Q: The target is a bacterial RNA polymerase sigma factor of the sigma-70 family: MSADMKSYVSELLEGYRARERKIAVLRYDLEHPSEVGVTEQIEAMNYGSGEGVGHSKGHVSNKTLYIALNYEEQAKQLNAESAKEIADELFILERRQKKLLYYISLLEKRQAEVVRMVYMEGVSTKKAAEQHGLTVRTIERIRKDAVDNLAEMYAYSERYNG

The starting design is an 87-residue minibinder: SNKEEEIKYLKEQIEAVKNRIDNYMKHLEDSEDSFKKVLEKLDGGDEEAEDYIEYLKLIIKFYKKMIAMLKKNLKRIEKELKEAENQ

The predicted pose of the binder on its target:
């Protein structure tokens, strides 16, 4: 078993919760498209309308200030190409999570429980030891054995799937 | 005049919104074509293809929603132009 595969699996496990948060954020963005870019562009160009008919002379409207203060939000506004990239990234991330969860389900029961508790729920190894009635040293051994077994599963997958 | 400048500006905005609608419609068509192609292959029970179909549904829904919002804004700007031309 290569050290590279063990390192890959360790990073994959440690990044699980961060990927869950990223998926939630990207999904929210795709499901709630913003009109801000369109509306604010149109209203900023008509910002004299909020102060009367015609053009505003040198006044900075609340709409113009809002746009300036939200320029970072505008940089995150979805366009057609960005939405496709986000959907593609969601697909990749969720498939990655799904594969990891499946391989964890193939572990010996105690190993699967420890991995889920430590990496997916973020429980300390001390608290995991208390909940299982084991020593911290034993929890760490179970965790390391689980990583070795997962690395073996990923190595087999790479060999046969290319 | 200020009125003529406002009319010119509104006309430019109408064209810009129409171009954005066209761009979203092209991406929508591409996504719907991909959806049809993947759906045809799904007859074999491919789980990866099923997952990809769900993401195509998300992007198709996004494009449709954006087109609808842009069309509403276009109507509003066209009304503003008509009012400006009648004043």
């Amino acid at each position: 078993m290569s050290a590279d595969m063990k390192s890959y699996v360790s990073e994959l496990l440690e990044g699980y919760r961060a990927r869950e948060r990223k998926i939630a954020v990207l999904r929210y963005d795709l499901e709630h498209p913003s009109e801000v870019g369109v509306t604010e562009q149109i209203e900023a160009m008509n910002y004299g309308s909020g102060e009367g008919v015609g053009h505003s002379k040198g006044h900075v409207s609340n709409k113009t200030l809002y746009i300036a203060l939200n320029y970072e939000e505008q940089a995150k506004q979805l366009n057609a190409e960005s939405a496709k990239e986000i959907a593609d990234e969601l697909f990749i991330l969720e498939r990655r999570q799904k594969k990891l969860l499946y391989y964890i389900s193939l572990l010996e029961k105690r190993q699967a429980e420890v991995v889920r508790m430590v990496y997916m729920e973020g429980v300390s190894t001390k608290k995991a030891a208390e909940q299982h009635g084991l020593t911290v040293r034993t929890i760490e051994r179970i965790r390391k054995d689980a990583v070795d077994n997962l690395a073996e599963m990923y190595a087999y997958s790479e060999r046969y799937n290319g | 005049s200020n009125k003529e400048e406002e009319i010119k500006y509104l006309k430019e905005q109408i064209e810009a919104v129409k171009n954005r609608i066209d761009n979203y419609m092209k991406h929508l068509e591409d996504s719907e074509d991909s959806f049809k192609k993947v759906l045809e292959k799904l007859d074999g029970g491919d789980e990866e293809a099923e997952d990809y179909i769900e993401y195509l549904k998300l992007i198709i829904k996004f494009y449709k929603k954006m087109i609808a919002m842009l069309k509403k804004n276009l109507k509003r700007i066209e009304k503003e132009l008509k009012e400006a031309e009648n004043q």

Where do they meet?

A: Two binder helices lie against a mostly helical surface. Binder F62 sits among target L30, P33, L78 and A83, while binder Y24 and Y63 hydrogen-bond to nearby target backbone. Further along, binder E47 and D51 meet a basic patch formed by target R95 and K98. All structures and outcomes here are model predictions, so experiments might show something different.

Each candidate mutates the reference, meaning the best binder so far. Its mutations carry forward only if it replaces that reference.

Q: What does Y52→W + Y55→G do? Both tyrosines, on helix 2, touch target F91, and Y55 also meets target L90 and E94.

A: The calculation disfavors it, and no reliable binding pose emerges. Glycine removes side-chain packing and tends to loosen a helix, which may explain the loss, though the bulky tryptophan could contribute.

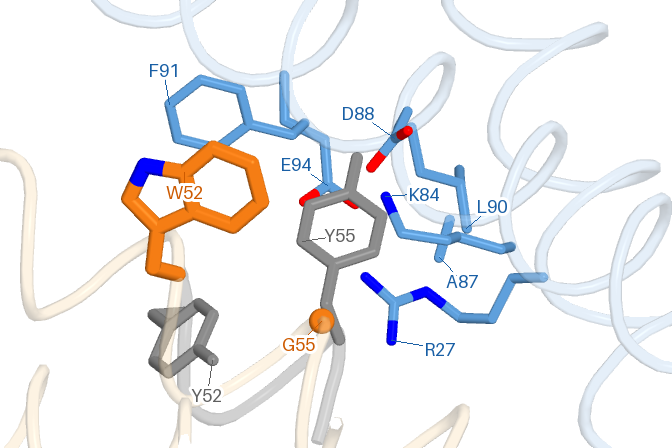
Binder Y52→W + Y55→G near target L90, F91 and E94, with old side chains gray, new ones orange and target residues blue. In every panel, a dashed line is a polar contact in that particular model; the description keeps to bonds found in a majority of the models.

Q: And E47→F + L58→Q + Y63→M? Binder E47 pairs with target K98, L58 rests on target L30 and E31, and Y63 bonds to the backbone of target A80.

A: This comes out far behind in the prediction, with the binder's placement uncertain. A salt bridge, a nonpolar contact and a hydrogen bond are all at stake, so no single mutation can be blamed.

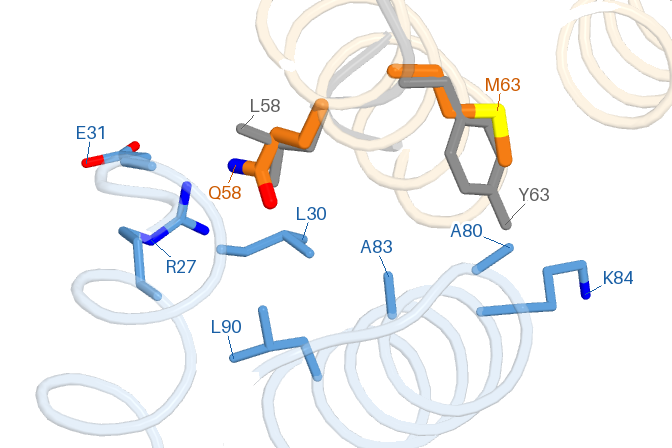
Binder L58→Q + Y63→M, overlaid on the earlier pose, near target L30, E31 and A80.

Q: Binder I77, late in helix 2, lies against target I42. What about I77→Y?

A: The prediction is essentially unchanged. The pose shifts and the tyrosine finds no lasting partner, suggesting that the isoleucine's contact matters little.

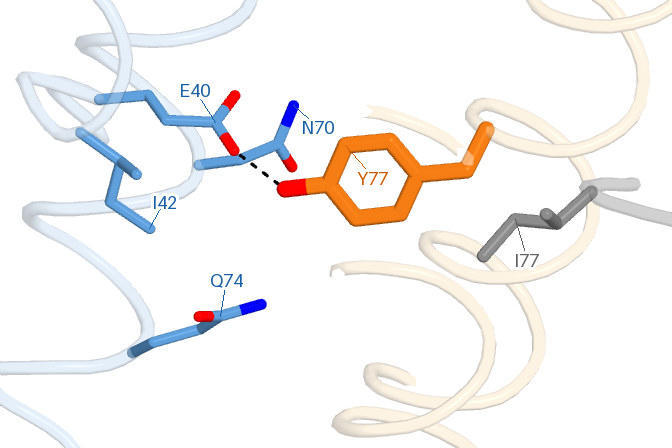
Binder I77→Y with target E40, I42, N70 and Q74.

Q: How does E6→T + Y52→L + M69→Y fare? Binder E6 has no steady partner, Y52 touches target F91, and M69 touches target E35.

A: It scores about level, so the reference stays. In a shifted pose, T6 reaches target V60, L52 keeps target F91, and Y69 grazes target S34 and Q74. Binder I59 loses target K84, so small gains and losses may cancel.

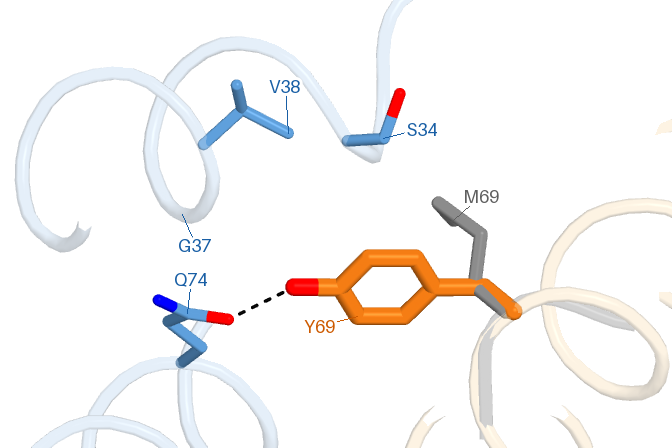
Binder M69→Y near target S34 and Q74, with the old binder overlaid on the new pose.

Q: What if that tyrosine against target F91 changes alone, as Y52→K?

A: This is predicted to strengthen binding and becomes the reference. Lysine still lies on target F91 and adds a salt bridge to target D88. The pose shifts, and binder N23 gains a hydrogen bond to target E81. Lysine probably suits this spot because its hydrocarbon stem can cover a ring while its charged tip reaches an acid.

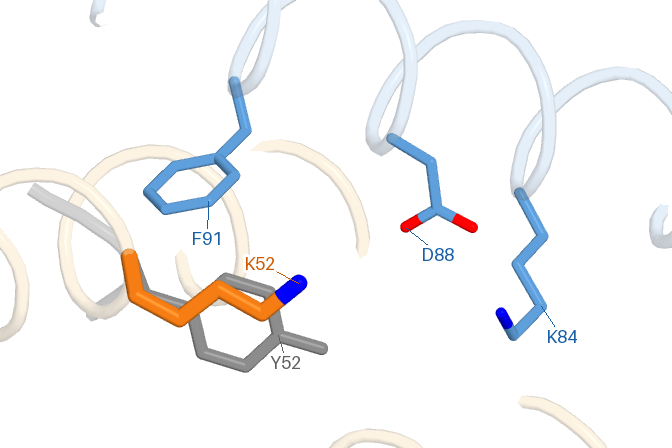
Binder Y52→K with target K84, D88 and F91.

Q: What about R20→T + E47→K + D51→K? Binder R20 brushes target Q77, E47 pairs with target K98, and D51 touches target F91 while bridging to target R95 and K98.

A: It is strongly disfavored by the calculation, which cannot place the binder with confidence. Turning two acids into lysines beside a basic patch probably replaces attraction with repulsion, although the effect of R20→T cannot be separated.

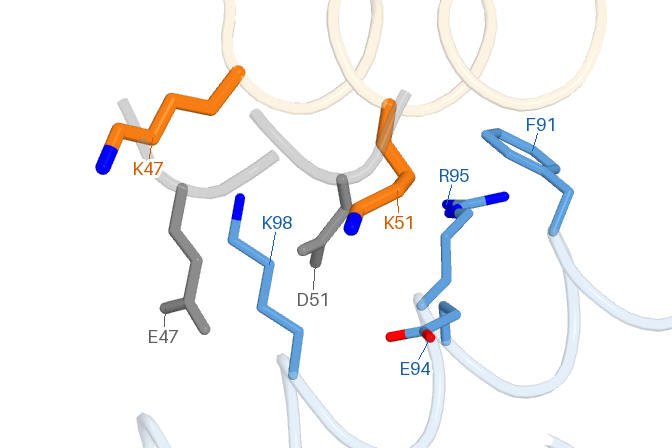
Binder E47→K + D51→K with target F91, E94, R95 and K98.

Q: And L10→M + E48→R? Binder L10 makes no stable contact, while E48 lies against target F91 and R95.

A: This candidate is inferior by the score. M10 remains unengaged, and R48 keeps both contacts but brings its positive charge close to target R95. That repulsion is the likely cost.

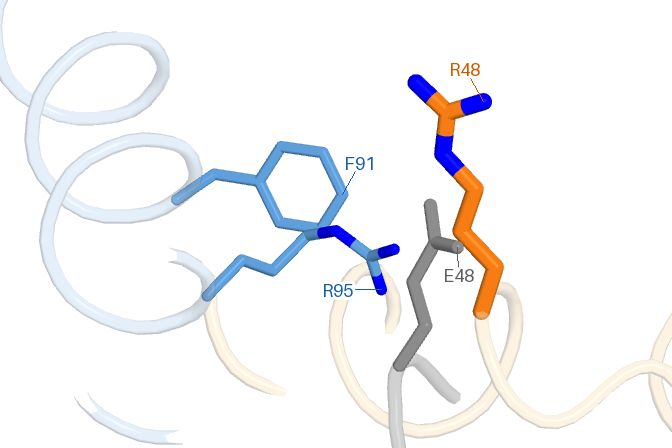
Binder E48→R with target F91 and R95.

Q: What happens with E48→N + M69→E + I77→Y? Binder E48 touches target F91 and R95, M69 now skims target P33, and I77 has no steady partner.

A: Binding is predicted to weaken greatly, and no dependable pose appears. I77→Y is neutral by itself in the starting design, which casts suspicion on the other two, but the contacts do not settle the cause.

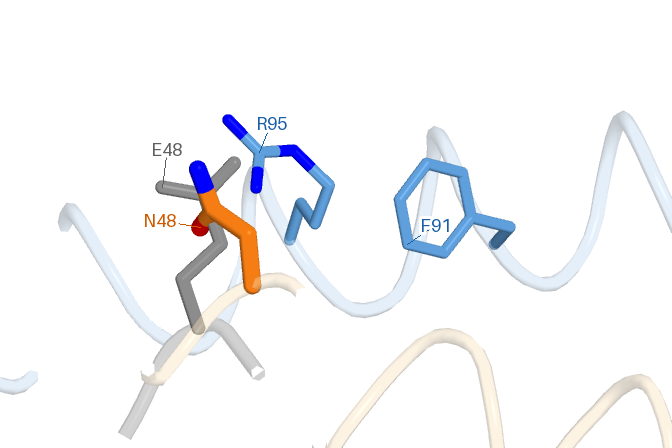
Binder E48→N with target F91 and R95.

Q: Neither Q13 on binder helix 1 nor L70 on helix 2 steadily touches the target now. What does Q13→M + L70→F do?

A: It comes out ahead in the prediction, and both mutations carry forward. M13 meets target I42, and F70 covers target V38, Q41 and I42. As the pose shifts, binder M69 reaches target V38, binder N73 reaches target I42, and binder K72 forms a salt bridge with target E35. The two nonpolar side chains seem to extend the interface, though their separate shares are unknown.

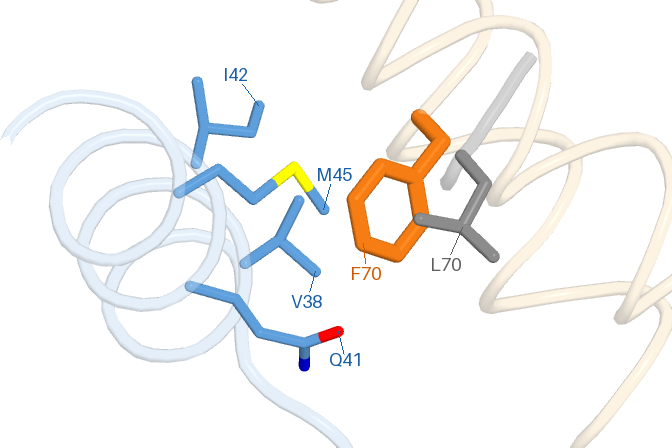
Binder L70→F with target V38, Q41, I42 and M45.

Q: Binder F62 nestles among target L30, P33, L78 and A83. How does F62→R compare?

A: It is far inferior by the score. Arginine hydrogen-bonds to the backbone of target D29, L30 and Q77 and still touches target L30 and P33, but gives up target L78 and A83. The new bonds apparently cannot repay the lost packing and the cost of putting a charge in a nonpolar pocket.

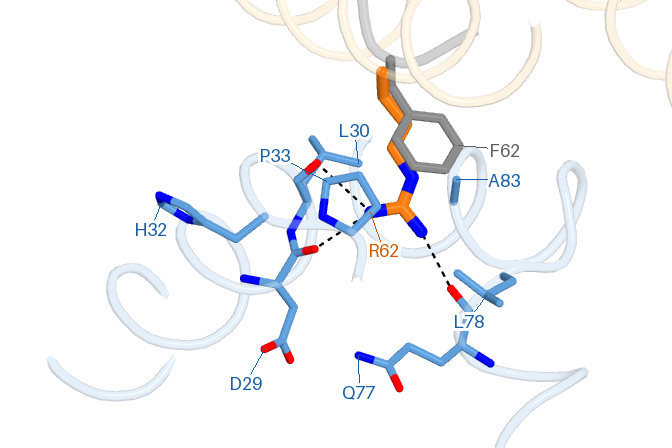
Binder F62→R with target D29, L30, P33, Q77, L78 and A83.

Q: And the uncharged F62→Q, in the same pocket?

A: The calculation heavily disfavors this too, yielding no trustworthy pose. Charge therefore seems not to be the whole problem: the pocket probably needs a large hydrophobic side chain.

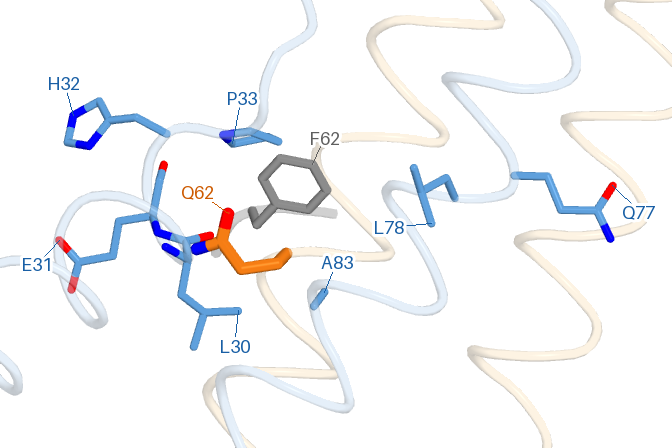
Binder F62→Q with target L30, P33, L78 and A83.

Q: On helix 1, binder Y24 bonds to the backbone of target L78 and rests on target N79 and A80. What about Y24→L?

A: It falls far behind in the prediction. Leucine only grazes target A80. Binder F62 gains target N79, but binder E47 loses its bridge to target K98, and binder E48 loses target R95. Tyrosine's reach and hydroxyl likely anchor this target loop in a way leucine cannot.

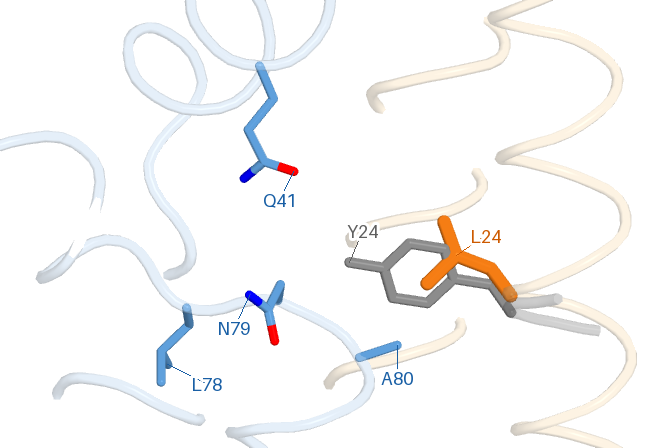
Binder Y24→L with target L78, N79 and A80.

Q: How about E47→H + M66→I + N73→W? Binder E47 pairs with target K98, M66 touches target P33, V38 and L78, and N73 touches target I42.

A: This is predicted to weaken binding sharply, and the pose is unresolved. Losing the acid, introducing a branched side chain or crowding the interface with tryptophan could each contribute.

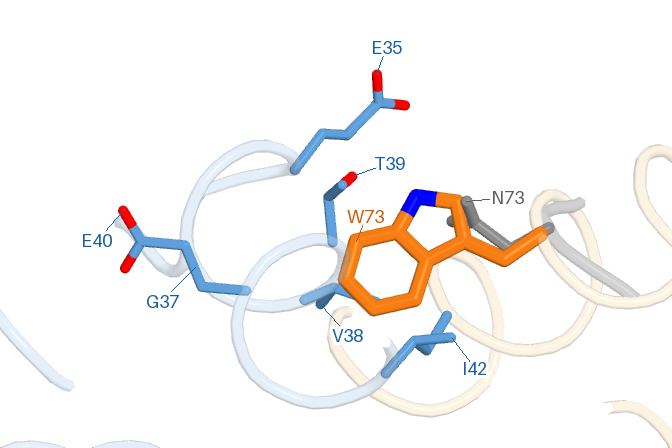
Binder N73→W, overlaid on the earlier pose, near target E35, V38 and I42.

Q: Binder I59 sits against target A83 and A87. What does I59→W do?

A: It is disfavored by a wide margin, and the calculation finds no convincing placement. Those small alanines let the helices approach closely, probably leaving too little room for tryptophan.

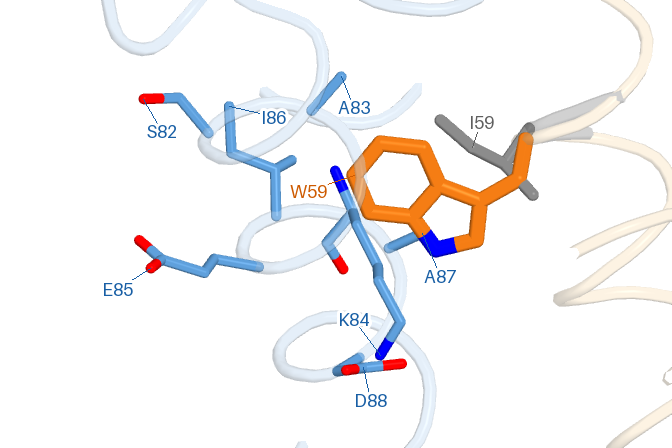
Binder I59→W, overlaid on the earlier pose, near target A83, K84 and A87.

Q: And E48→V + Y55→V + E80→Y? Binder E48 touches target F91 and R95. Y55 hydrogen-bonds to target R27 and also contacts target L90, F91 and E94, while E80 has no stable partner.

A: The calculation favors this candidate, making it the reference. V48 only brushes its old partners, V55 sits on target A87 and F91, and Y80 reaches target Y66. The pose shifts, bringing binder L10 and M13 onto target I67, and M13 onto target N70 as well. Binder M69 leaves target P33 and V38, and binder K72 loses its salt bridge. The new packing plausibly outweighs these losses, but no mutation earns the credit alone.

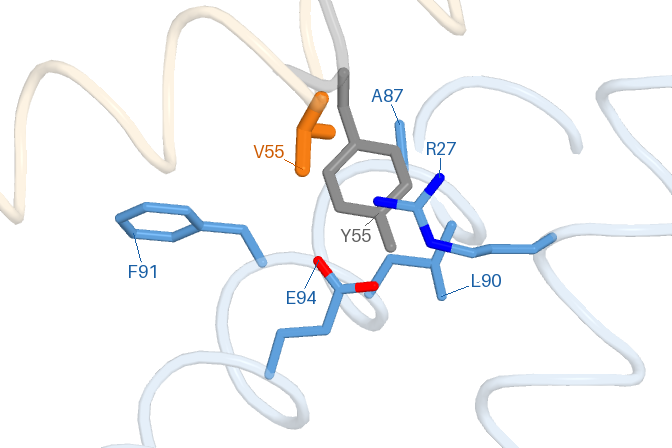
Binder Y55→V with target R27, A87, L90, F91 and E94.

Q: What about E15→G + M69→N + I77→V? Binder E15 has no regular contact, M69 lies on target E35, and I77 skims target N70.

A: The prediction is about even, so the reference holds. N69 keeps target E35 and adds a hydrogen bond to the backbone of target S34, while G15 and V77 make no steady contact. The extra bond may merely replace one to water, or be offset by glycine in the helix.

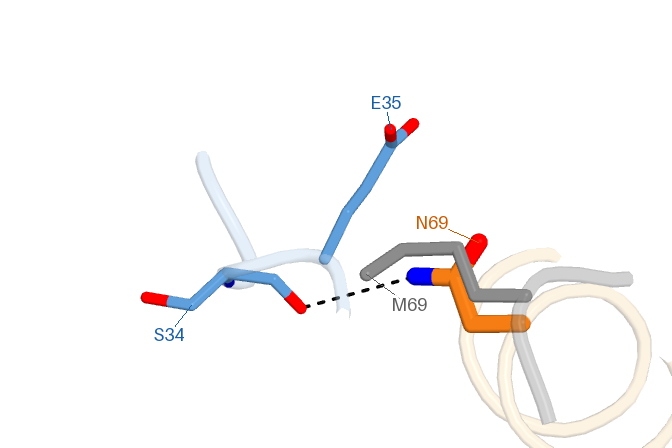
Binder M69→N with target S34 and E35.

Q: How does N2→E + M66→S fare? Binder N2 is unengaged, and M66 now rests on target P33 and Q77.

A: It comes out behind in the prediction. E2 scarcely reaches target G58, and S66 only grazes target P33. Binder K52 regains its bridge to target D88 and binder I59 gains target K84. However, binder L10 loses target I67, binder M13 loses target N70, and binder R20 loses its bond to the backbone of target Q77. Serine is probably too small and polar to fill methionine's place.

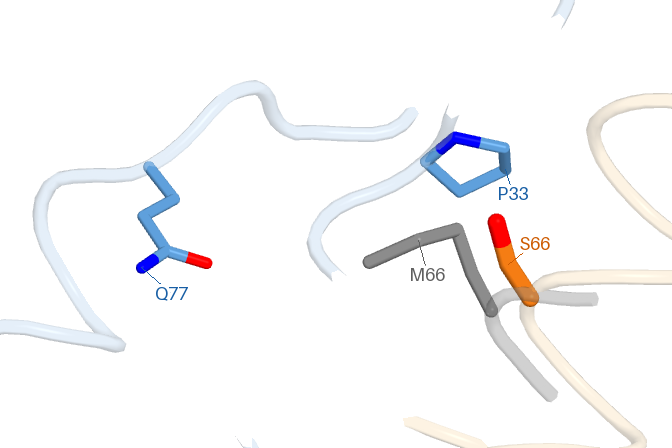
Binder M66→S with target P33 and Q77.

Q: And Y9→M + R20→K + M66→S? Binder Y9 touches target I67, R20 bonds to the backbone of target Q74 and Q77 and lies on target N79, and M66 contacts target P33 and Q77.

A: This is predicted to weaken binding. M9 meets target T64 and A68, but K20 just brushes target Q74 and A75, and S66 hardly reaches target P33. Binder I59, F70 and R76 lose target L30, Q74 and T39, respectively. Lysine lacks arginine's forked set of hydrogen-bond donors, which may matter. M66→S is again a suspect, though it is never tested alone.

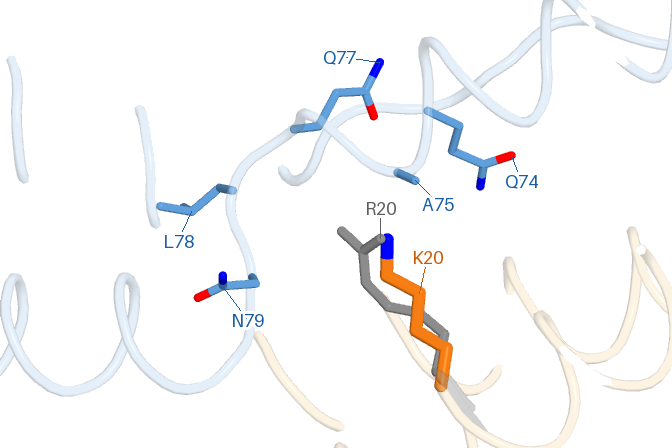
Binder R20→K with target Q74, A75, Q77 and N79.

Q: Which design is best overall?

A: The one carrying Q13→M + E48→V + Y52→K + Y55→V + L70→F + E80→Y is far superior to the start by the score, and its predicted interface is confident. Its sequence is: SNKEEEIKYLKEMIEAVKNRIDNYMKHLEDSEDSFKKVLEKLDGGDEVAEDKIEVLKLIIKFYKKMIAMFKKNLKRIEKYLKEAENQ

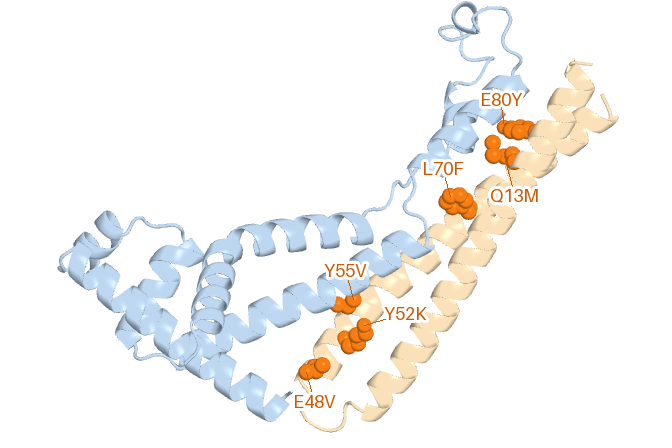
The whole final complex, with the target pale blue, the binder pale orange and side chains that differ from the start as orange spheres.

Q: What does this target want from a binder?

A: The predictions favor a closely fitted hydrophobic center: phenylalanine at binder position 62 among target L30, P33, L78 and A83, a moderately sized isoleucine at 59 against the target's alanines, and probably methionine at 66. Around it, binder Y24, Y63 and R20 supply hydrogen bonds to target backbone, with the clearest evidence for Y24.

At one end, the predictions favor keeping an acid at binder position 51, facing target R95 and K98. Binder K52 and V55 cover target F91. The lysine helps as a single mutation, although its salt bridge to target D88 is absent from the final model. At the other end, large nonpolar or aromatic side chains appear useful, with binder M13 on target I67, N70 and Y71, binder F70 on target Q74 and Q77, and binder Y80 on target Y66. Binder position 77 seems fairly tolerant.

The predictions argue against polar side chains at binder position 62, tryptophan at 59 and leucine at 24. Less directly, from combined mutations, they also discourage positive charges facing target R95 and K98, glycine at binder position 55 and serine at 66.